# Contacts between a Helical Minibinder and a DUF2795 Domain

The target is a DUF2795 domain-containing protein from Actinomycetes, and the sequence used may be one domain of a longer chain. The binder is a minibinder of 76 residues.

Target sequence: MASSAPDTRSKLLNTLLSKIEDDPYPSGTYMDLAEELLTPDDLPRYVEVLFAKVDGERFPSVTMLRRLQNLVS

Starting binder sequence: SEEEEEEIEIEAEAETIKEIIRYLKEQYEILKKILKKLKENGGSPKLIKIAKRLLRKVKEAIEELEEELEEEEESS

Folding the sequences together gives this model.
Amino acid sequence: MASSAPDTRSKLLNTLLSKIEDDPYPSGTYMDLAEELLTPDDLPRYVEVLFAKVDGERFPSVTMLRRLQNLVS
Amino acid sequence: SEEEEEEIEIEAEAETIKEIIRYLKEQYEILKKILKKLKENGGSPKLIKIAKRLLRKVKEAIEELEEELEEEEESS
């Protein structure tokens, strides 16, 4: 039964998402790393994090919008 | 002359506003595609609501700047 093993990938992903959430201008490198760690189950939460960043800015950046576009496609 | 310098500044400001409008219009088009995909793929109602709000915010900004641009060109 493998259901209770620690998930290092998930813990690292949660750390990256926290850093992305805390930074007004998140690093493209951190977002690229988070996206490498995503599973399909993680994708909706990551998309919500990025939508929150974009929603909180006065005017969203084209770079962030293109990233979101690729993620939702 | 001061009149020539002022005219140059007005034209430079108008060009800057045009660049901002172009940038906002690109954002608007991307947001429309995002909203379309969220609706097609059964995206969460929360994300659809946020996308619609962002579209409205960007559209209102474009309209405001286009009005400002028209005023700049009329005042020259």

No laboratory data enter this account: the structures and the effects on binding are all computed predictions. Whether any of these designs binds in reality is unknown.

## The site and the starting contacts

The target offers a mostly nonpolar surface with charged edges. Its helices contribute Val47, Phe51, Val54, Val62, Leu65 and Leu68, along with the acidic Glu48 and Asp55, the basic Arg66 and the polar Gln69. A loop running from Glu57 to Ser61 and a short stretch at Val72 and Ser73 complete the site.

Two binder helices cover this surface. In the starting model, helix 1 places Ile30, Leu31 and Ile34 against the target's Leu65 and its neighbours, while Glu26 forms a salt bridge with Arg66. Helix 2 places Leu47 and Ile50 against Phe51, with Lys46 paired to Glu48 and Arg53 to Asp55. Each mutant below is compared with the parent sequence, meaning the best design so far.

## Helix 2 beside Phe51, and the start of helix 1

The first mutant carries p.Ala51Lys. In the parent sequence, the binder's Ala51 sits on helix 2 and only grazes the target's Phe51. Predicted binding is weaker, and the parent sequence stays in place. The mutant's pose is too uncertain to read new contacts from. A likely reason is that a long, charged side chain suits the surroundings of an aromatic ring less well than a small nonpolar one.

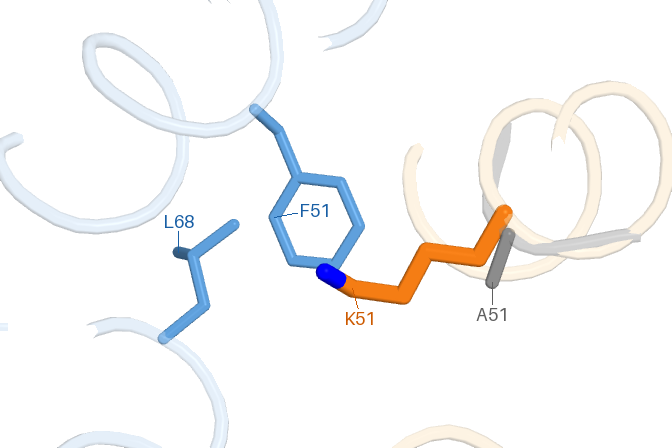
p.Ala51Lys, with the old side chain in gray, the new one in orange and the target's Phe51 and Leu68 in blue, the variant laid onto the earlier design's pose. These views use one predicted model apiece and draw its polar contacts as dashes; the discussion ignores those that don't recur across predictions.

The next mutant makes a smaller change at the same place, p.Ala51Ser, again starting from an alanine in slight contact with Phe51. Predicted binding is essentially unchanged, so the parent sequence is kept. The modelled pose is not reliable enough to describe the serine's contacts, but serine is nearly as small as alanine and uncharged, which may be why it is tolerated.

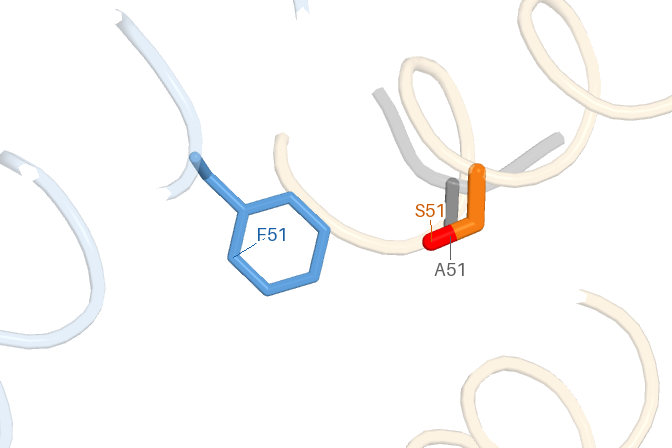
p.Ala51Ser beside the target's Phe51.

The substitution p.Glu5Thr lies near the start of helix 1, where the binder's Glu5 has no lasting contact with the target. The prediction shows no meaningful difference, and the parent sequence remains. The model does not settle on a dependable pose for the mutant. A position away from the interface would be expected to matter little.

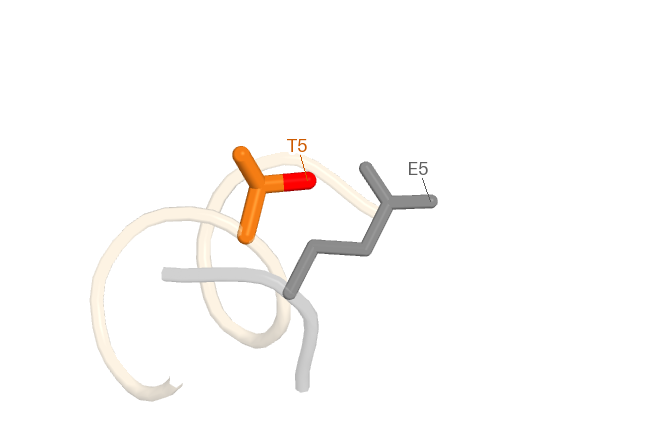
p.Glu5Thr, with no target residue close enough to be drawn.

## Helix 1 against Leu65 to Gln69, and helix 2 at Glu48

A double mutant combines p.Glu26Tyr + p.Ile34Tyr, both on helix 1. In the parent sequence, the binder's Glu26 lies against the target's Val62 and forms a salt bridge with Arg66, while Ile34 is packed among Phe51, Leu65, Leu68 and Gln69. Predicted binding is weaker, and neither substitution is carried forward. The new contacts cannot be read with confidence. Tyrosine has no negative charge to pair with Arg66 and is bulkier and more polar than isoleucine, so either change could contribute; the pair does not show which one matters.

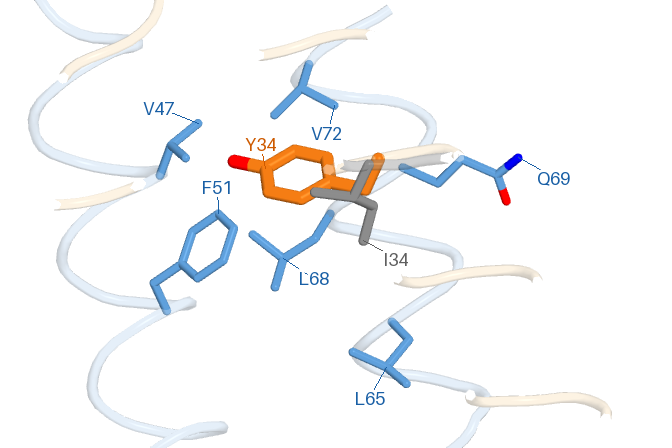
p.Ile34Tyr near the target's Val47, Phe51, Leu65, Leu68, Gln69 and Val72, the variant laid onto the earlier design's pose.

On helix 2, p.Lys46Arg replaces a binder lysine that forms a salt bridge with the target's Glu48. Predicted binding stays level, and the parent sequence is retained. Although the mutant's pose is uncertain, both side chains are positively charged, so arginine may suit the acidic Glu48 about as well as lysine does.

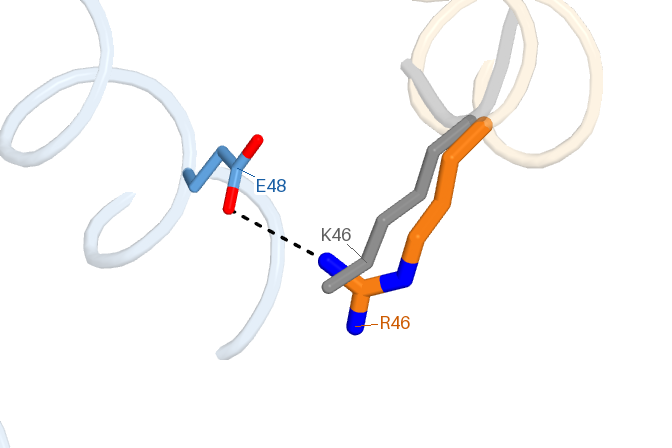
p.Lys46Arg near the target's Glu48.

## Phe51, Val72 and the Leu65 to Gln69 helix

The substitution p.Leu47Met falls on helix 2, where the binder's Leu47 rests on the target's Glu48 and Phe51. The result is no appreciable predicted change, and leucine stays. No trustworthy set of new contacts is available. Methionine is also nonpolar and similar in size, which fits the even result.

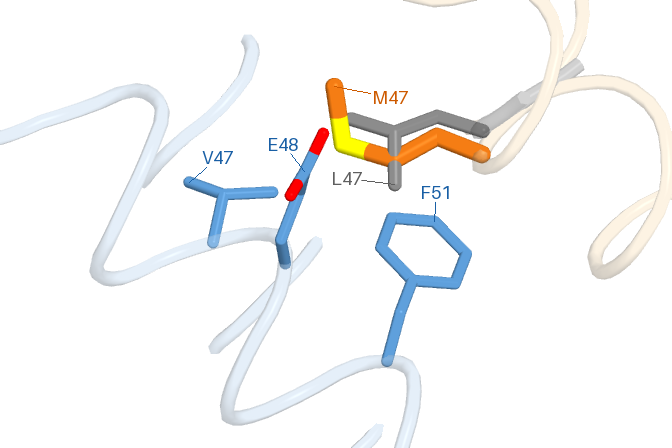
p.Leu47Met near the target's Val47, Glu48 and Phe51.

At the far end of helix 1, p.Lys37Glu reverses a charge. The binder's Lys37 has little more than a passing contact with the target's Val72. Predicted binding is about the same as before, and the parent sequence carries on with lysine. The mutant's placement is uncertain; with so little contact to begin with, and an uncharged valine as the neighbour, the sign of the charge may count for little here.

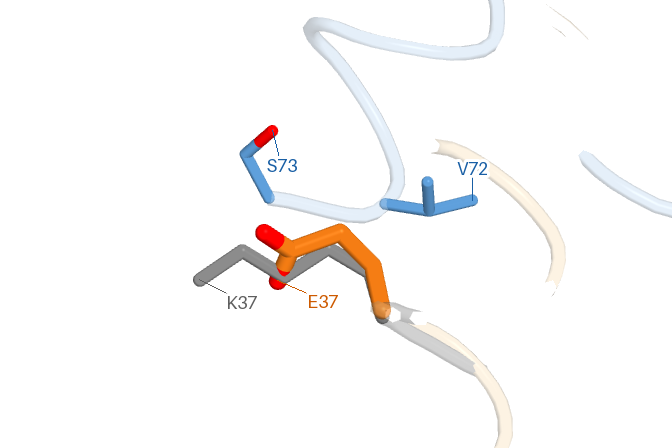
p.Lys37Glu near the target's Val72 and Ser73.

Closer to the middle of helix 1, p.Ile30Lys changes a binder residue that packs against the target's Leu65, Arg66 and Gln69. Here there is a predicted loss, and isoleucine is kept. The mutant's contacts cannot be assigned reliably. The probable difficulty is that lysine brings a positive charge close to the like-charged Arg66 and gives up a nonpolar partner for Leu65.

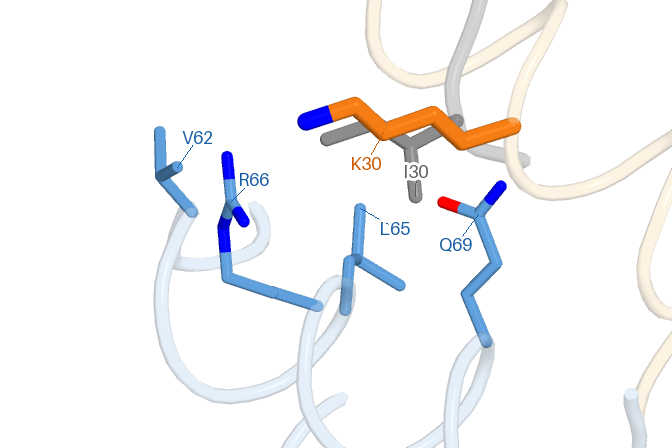
p.Ile30Lys near the target's Val62, Leu65, Arg66 and Gln69.

## The Glu57 to Ser61 loop and the edges of the binder

The mutant p.Gln27Ala shortens a helix 1 side chain. The binder's Gln27 hydrogen-bonds to the backbone of the target's Pro60 and also packs on Pro60 and Leu65. Predicted binding is stronger, and Ala27 enters the parent sequence. The alanine makes only light contact with Pro60, Val62 and Leu65, so the contacts alone do not account for the gain. One possibility is that a small nonpolar side chain sits more easily among these nonpolar residues than a polar amide does.

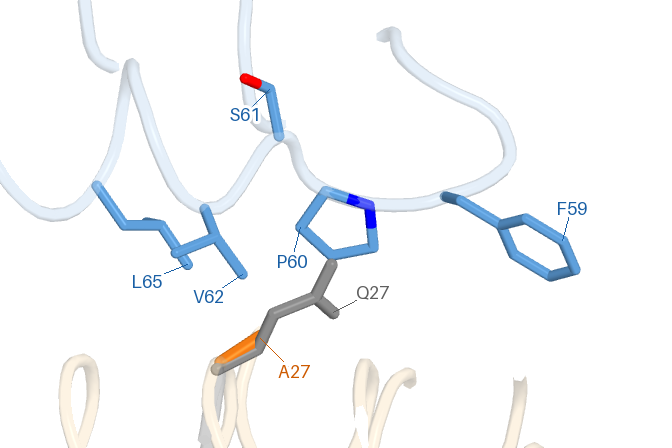
p.Gln27Ala near the target's Phe59, Pro60, Ser61, Val62 and Leu65.

Next, p.Lys57Asn alters helix 2 opposite the same loop. The binder's Lys57 hydrogen-bonds to the backbone of the target's Glu57. This mutant shows a predicted gain, and Asn57 joins Ala27 in the parent sequence. Asparagine itself only skims Gly56 and Glu57, but elsewhere the binder's Glu64 now forms a salt bridge with the target's Arg58. That pairing of opposite charges may help offset the lost hydrogen bond.

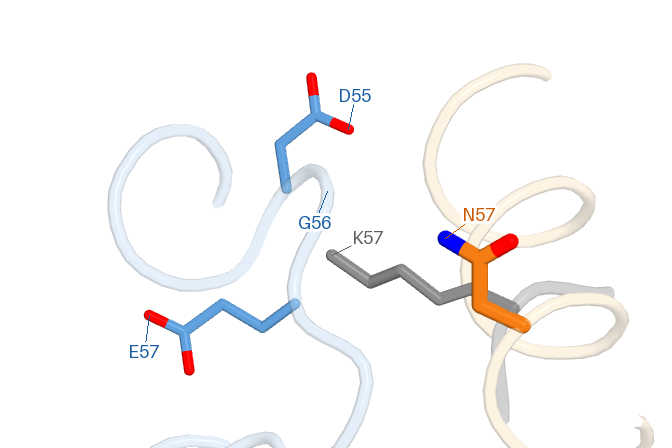
p.Lys57Asn near the target's Asp55, Gly56 and Glu57.

The substitution p.Glu2Asn is at the very start of the binder, where Glu2 has no stable contact with the target. Predicted binding does not shift noticeably, and glutamate remains. Asn2 makes no stable contact either, in keeping with a position outside the interface.

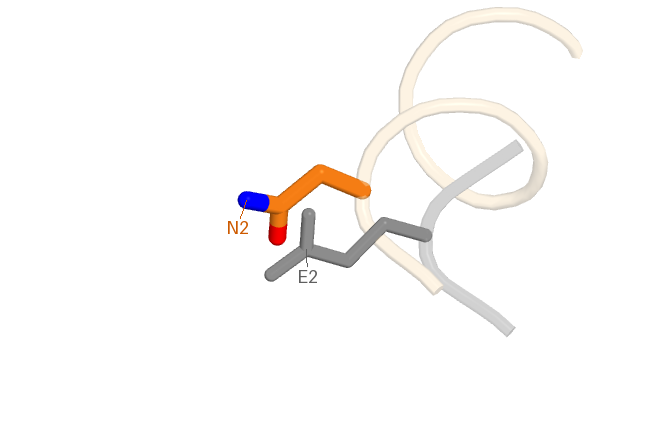
p.Glu2Asn, with no target residue close enough to be drawn.

The exchange p.Lys46Arg now returns in the updated parent sequence, where the binder's Lys46 still forms its salt bridge with the target's Glu48. Once more the prediction is neutral, and lysine stays. This time the pose is readable: Arg46 touches Glu48 only lightly. The salt bridge may therefore add little to predicted binding, although arginine keeps the favourable charge.

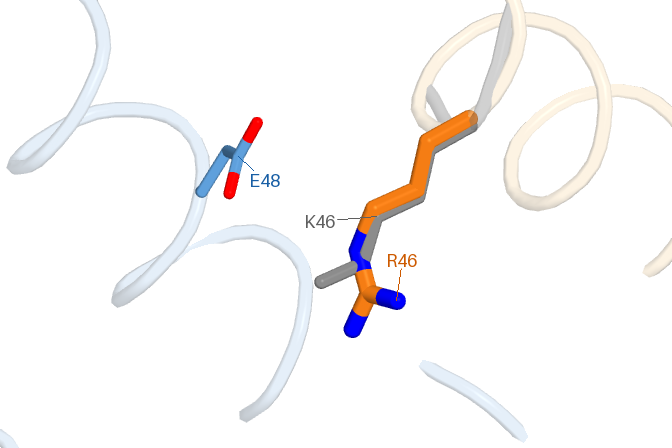
p.Lys46Arg near the target's Glu48 in the updated parent sequence.

## Helix 2 along Glu48, Asp55 and the loop

Two helix 2 leucines change together in p.Leu47His + p.Leu54Lys. In the parent sequence, the binder's Leu47 packs on the target's Glu48 and Phe51, and Leu54 packs on Val54. Predicted binding is stronger, and both substitutions are carried forward. His47 keeps both neighbours and adds a hydrogen bond to Glu48. Lys54 packs on Val54, Asp55 and Pro60 and hydrogen-bonds to the backbone of Asp55 and Glu57.

Helix 1 adjusts as well. The binder's Lys37 gains a hydrogen bond to the backbone of Gln69 and packing on Val72, and Leu38 gains Phe51. In exchange, Tyr23 loses a hydrogen bond to the backbone of Pro60, Leu24 loses Phe59 and Ile34 loses Phe51. Polar and positively charged side chains plausibly suit this acidic edge better than leucine, but the pair does not divide the credit.

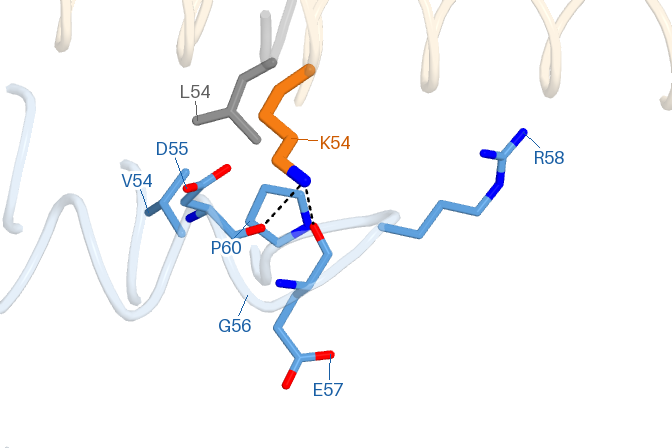
p.Leu54Lys near the target's Val54, Asp55, Gly56, Glu57, Arg58 and Pro60.

Another double mutant joins p.Arg53Lys + p.Asn57Asp. In the current parent sequence, the binder's Arg53 forms a salt bridge with the target's Asp55, while Asn57 packs on Arg58 and hydrogen-bonds to its backbone. The outcome is a predicted loss, and both original residues stay. Lys53 preserves the salt bridge, whereas Asp57 only brushes Arg58 and Phe59. New packing by the binder's Tyr23 on Ser61 and Leu24 on Phe59 does not prevent the loss. The missing hydrogen bond at position 57 is a plausible cause, though the two changes are not tested apart.

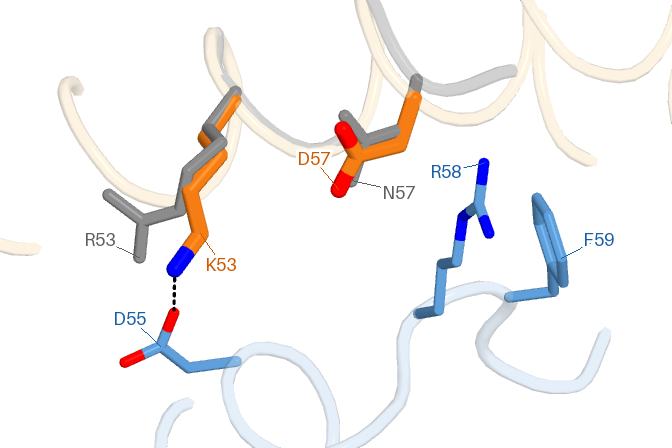
p.Asn57Asp and p.Arg53Lys near the target's Asp55, Arg58 and Phe59.

Near the end of helix 1, p.Asn41Gln lengthens a side chain by one carbon. The binder's Asn41 packs on the target's Ser73 and hydrogen-bonds to its backbone. Predicted binding holds steady, and asparagine is kept. Gln41 has just a light touch on Val72, and the binder's Lys37 also loses its hydrogen bond to the backbone of Gln69. The contacts do not explain why these losses cost so little.

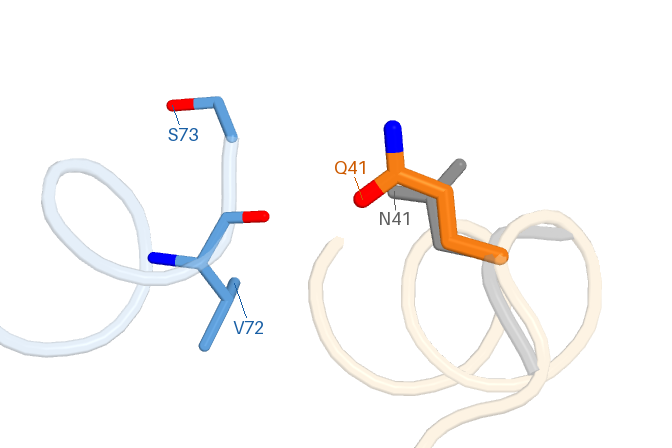
p.Asn41Gln near the target's Val72 and Ser73.

The mutant p.Lys49Arg changes a helix 2 residue with no regular target contact. There is no clear predicted effect, and lysine remains. Arg49 finds no regular contact either, and it keeps the same charge, so a neutral result is unsurprising.

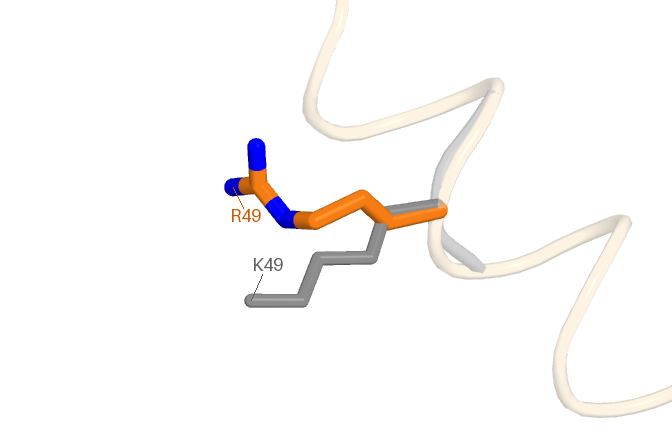
p.Lys49Arg, with no target residue close enough to be drawn.

## The central surface from Phe51 to Leu65

The single substitution p.His47Ala tests one of the residues introduced earlier on helix 2. The binder's His47 packs on the target's Glu48 and Phe51 and hydrogen-bonds to Glu48. Predicted binding is much weaker, and histidine stays. Ala47 still packs on Phe51 but loses Glu48, probably because its small nonpolar side chain cannot form a hydrogen bond.

Other contacts move too. The binder's Leu24 gains Phe59 and Ile34 exchanges Leu68 for Phe51, while Lys37 and Asn57 lose their hydrogen bonds to the backbones of Gln69 and Arg58.

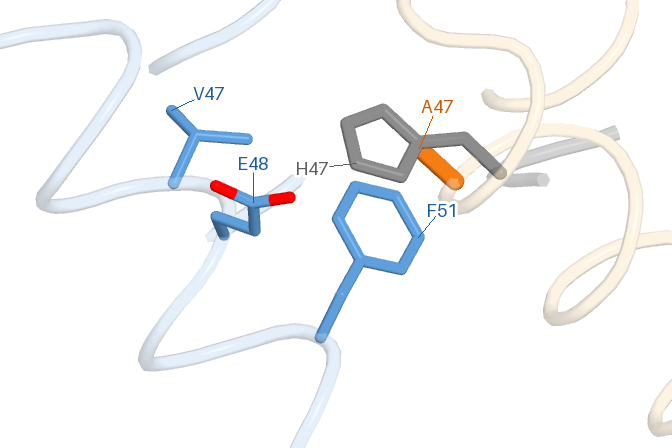
p.His47Ala near the target's Val47, Glu48 and Phe51.

One helical turn along, p.Ile50Lys places a charge where the binder's Ile50 packs on the target's Phe51 and Asp55. The predicted loss is large, and isoleucine is retained. Lys50 forms a salt bridge with Glu48 and still packs on Phe51, yet this does not rescue the design. A charged side chain is probably a poor replacement for a nonpolar one beside Phe51.

The binder's Leu38 also loses Phe51, Ala61 loses Phe59, and Asn57 loses its hydrogen bond to the Arg58 backbone. New contacts from Leu24 to Phe59, Lys54 to the Val54 backbone and Val58 to Pro60 do not make up the difference.

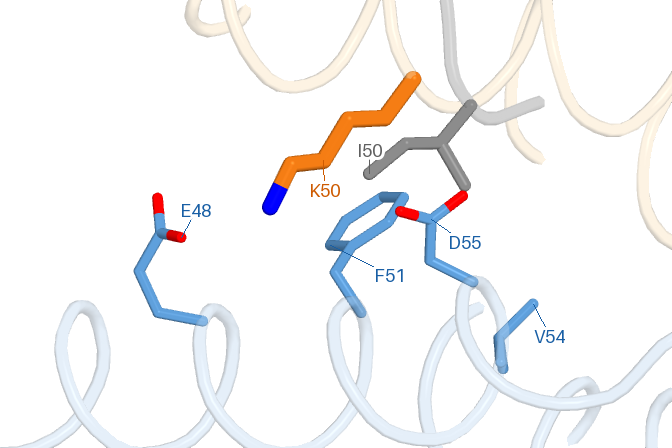
p.Ile50Lys near the target's Glu48, Phe51, Val54 and Asp55.

On helix 1, p.Leu31Phe enlarges a binder side chain that packs on the target's Leu65. Predicted binding is far weaker, and leucine holds its place. Phe31 actually reaches more of the surface, packing on Val54, Pro60 and Leu65. Around it, however, the binder's Ile34 loses Leu65, Lys54 loses Pro60 and Asn57 loses its hydrogen bond to the Arg58 backbone, even as Leu24 gains Phe59 and Lys54 gains the Val54 backbone. The bulkier ring may be displacing neighbours that fit well around leucine.

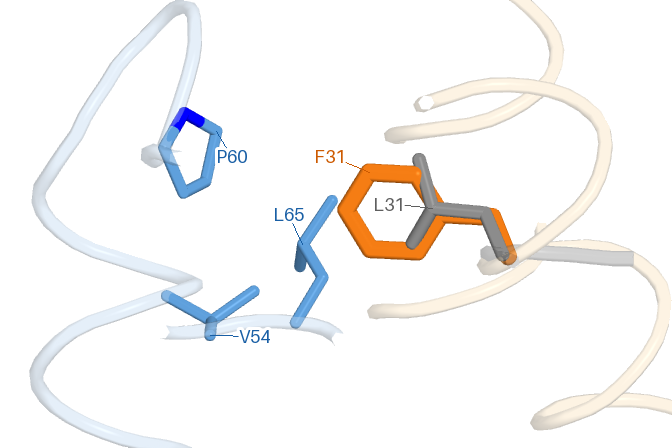
p.Leu31Phe near the target's Val54, Pro60 and Leu65.

## The complete interface

The best design overall is the parent sequence carrying p.Gln27Ala + p.Leu47His + p.Leu54Lys + p.Lys57Asn. Its predicted binding is far stronger than that of the starting design, and its modelled interface is confident.

Final binder sequence: SEEEEEEIEIEAEAETIKEIIRYLKEAYEILKKILKKLKENGGSPKHIKIAKRKLRNVKEAIEELEEELEEEEESS

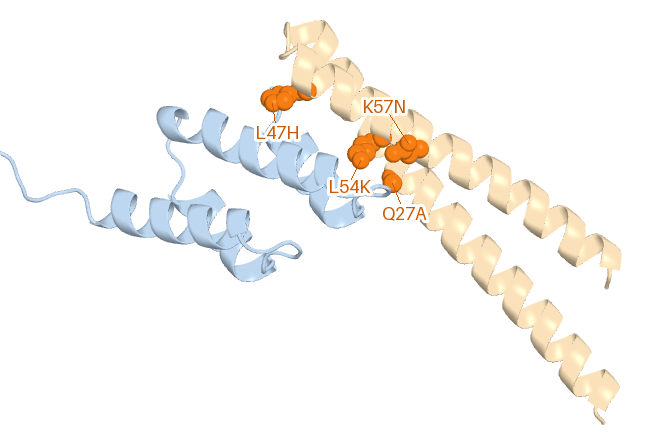
The whole final complex, with the target in pale blue, the binder in pale orange and the side chains that differ from the start as orange spheres.

## What this target wants from a binder

The predictions favor a nonpolar core with polar and charged contacts around it. On helix 1, Ile30 and Leu31 serve the target's Leu65: lysine at position 30 and phenylalanine at position 31 are both disfavored, so the side chain should be nonpolar but not oversized. On helix 2, Ile50 plays a similar part at Phe51, and a salt bridge to Glu48 does not compensate for replacing it with lysine. Position 51 should stay small, with alanine or serine but not lysine.

The acidic edge formed by Glu48, Asp55 and the backbone near Glu57 calls for side chains that can hydrogen-bond or carry positive charge. At position 47, histidine is strongly preferred to alanine in the final setting; leucine and methionine score alike in the starting one. Lys54 makes suitable contacts, but its own contribution is never separated from that of His47. Lysine and arginine are interchangeable at position 46.

Facing the loop, the predictions prefer alanine to glutamine at position 27 and asparagine to lysine at position 57. Aspartate at 57 is best avoided, with the reservation that it was tested only together with a change at 53. Similarly, keeping Glu26 and Ile34 is the cautious choice, since tyrosine was tried at both positions at once.

Positions 2, 5 and 49 lie away from the target and tolerate the changes tried, leaving them open to other design needs. Position 41 accepts asparagine or glutamine. Position 37 tolerated glutamate in the starting design, but that swap was not repeated after Lys37 gained its contact with Gln69. The broader lesson is that a new contact is not a gain in itself: phenylalanine at 31 and lysine at 50 both make new contacts, yet each comes with a large predicted loss.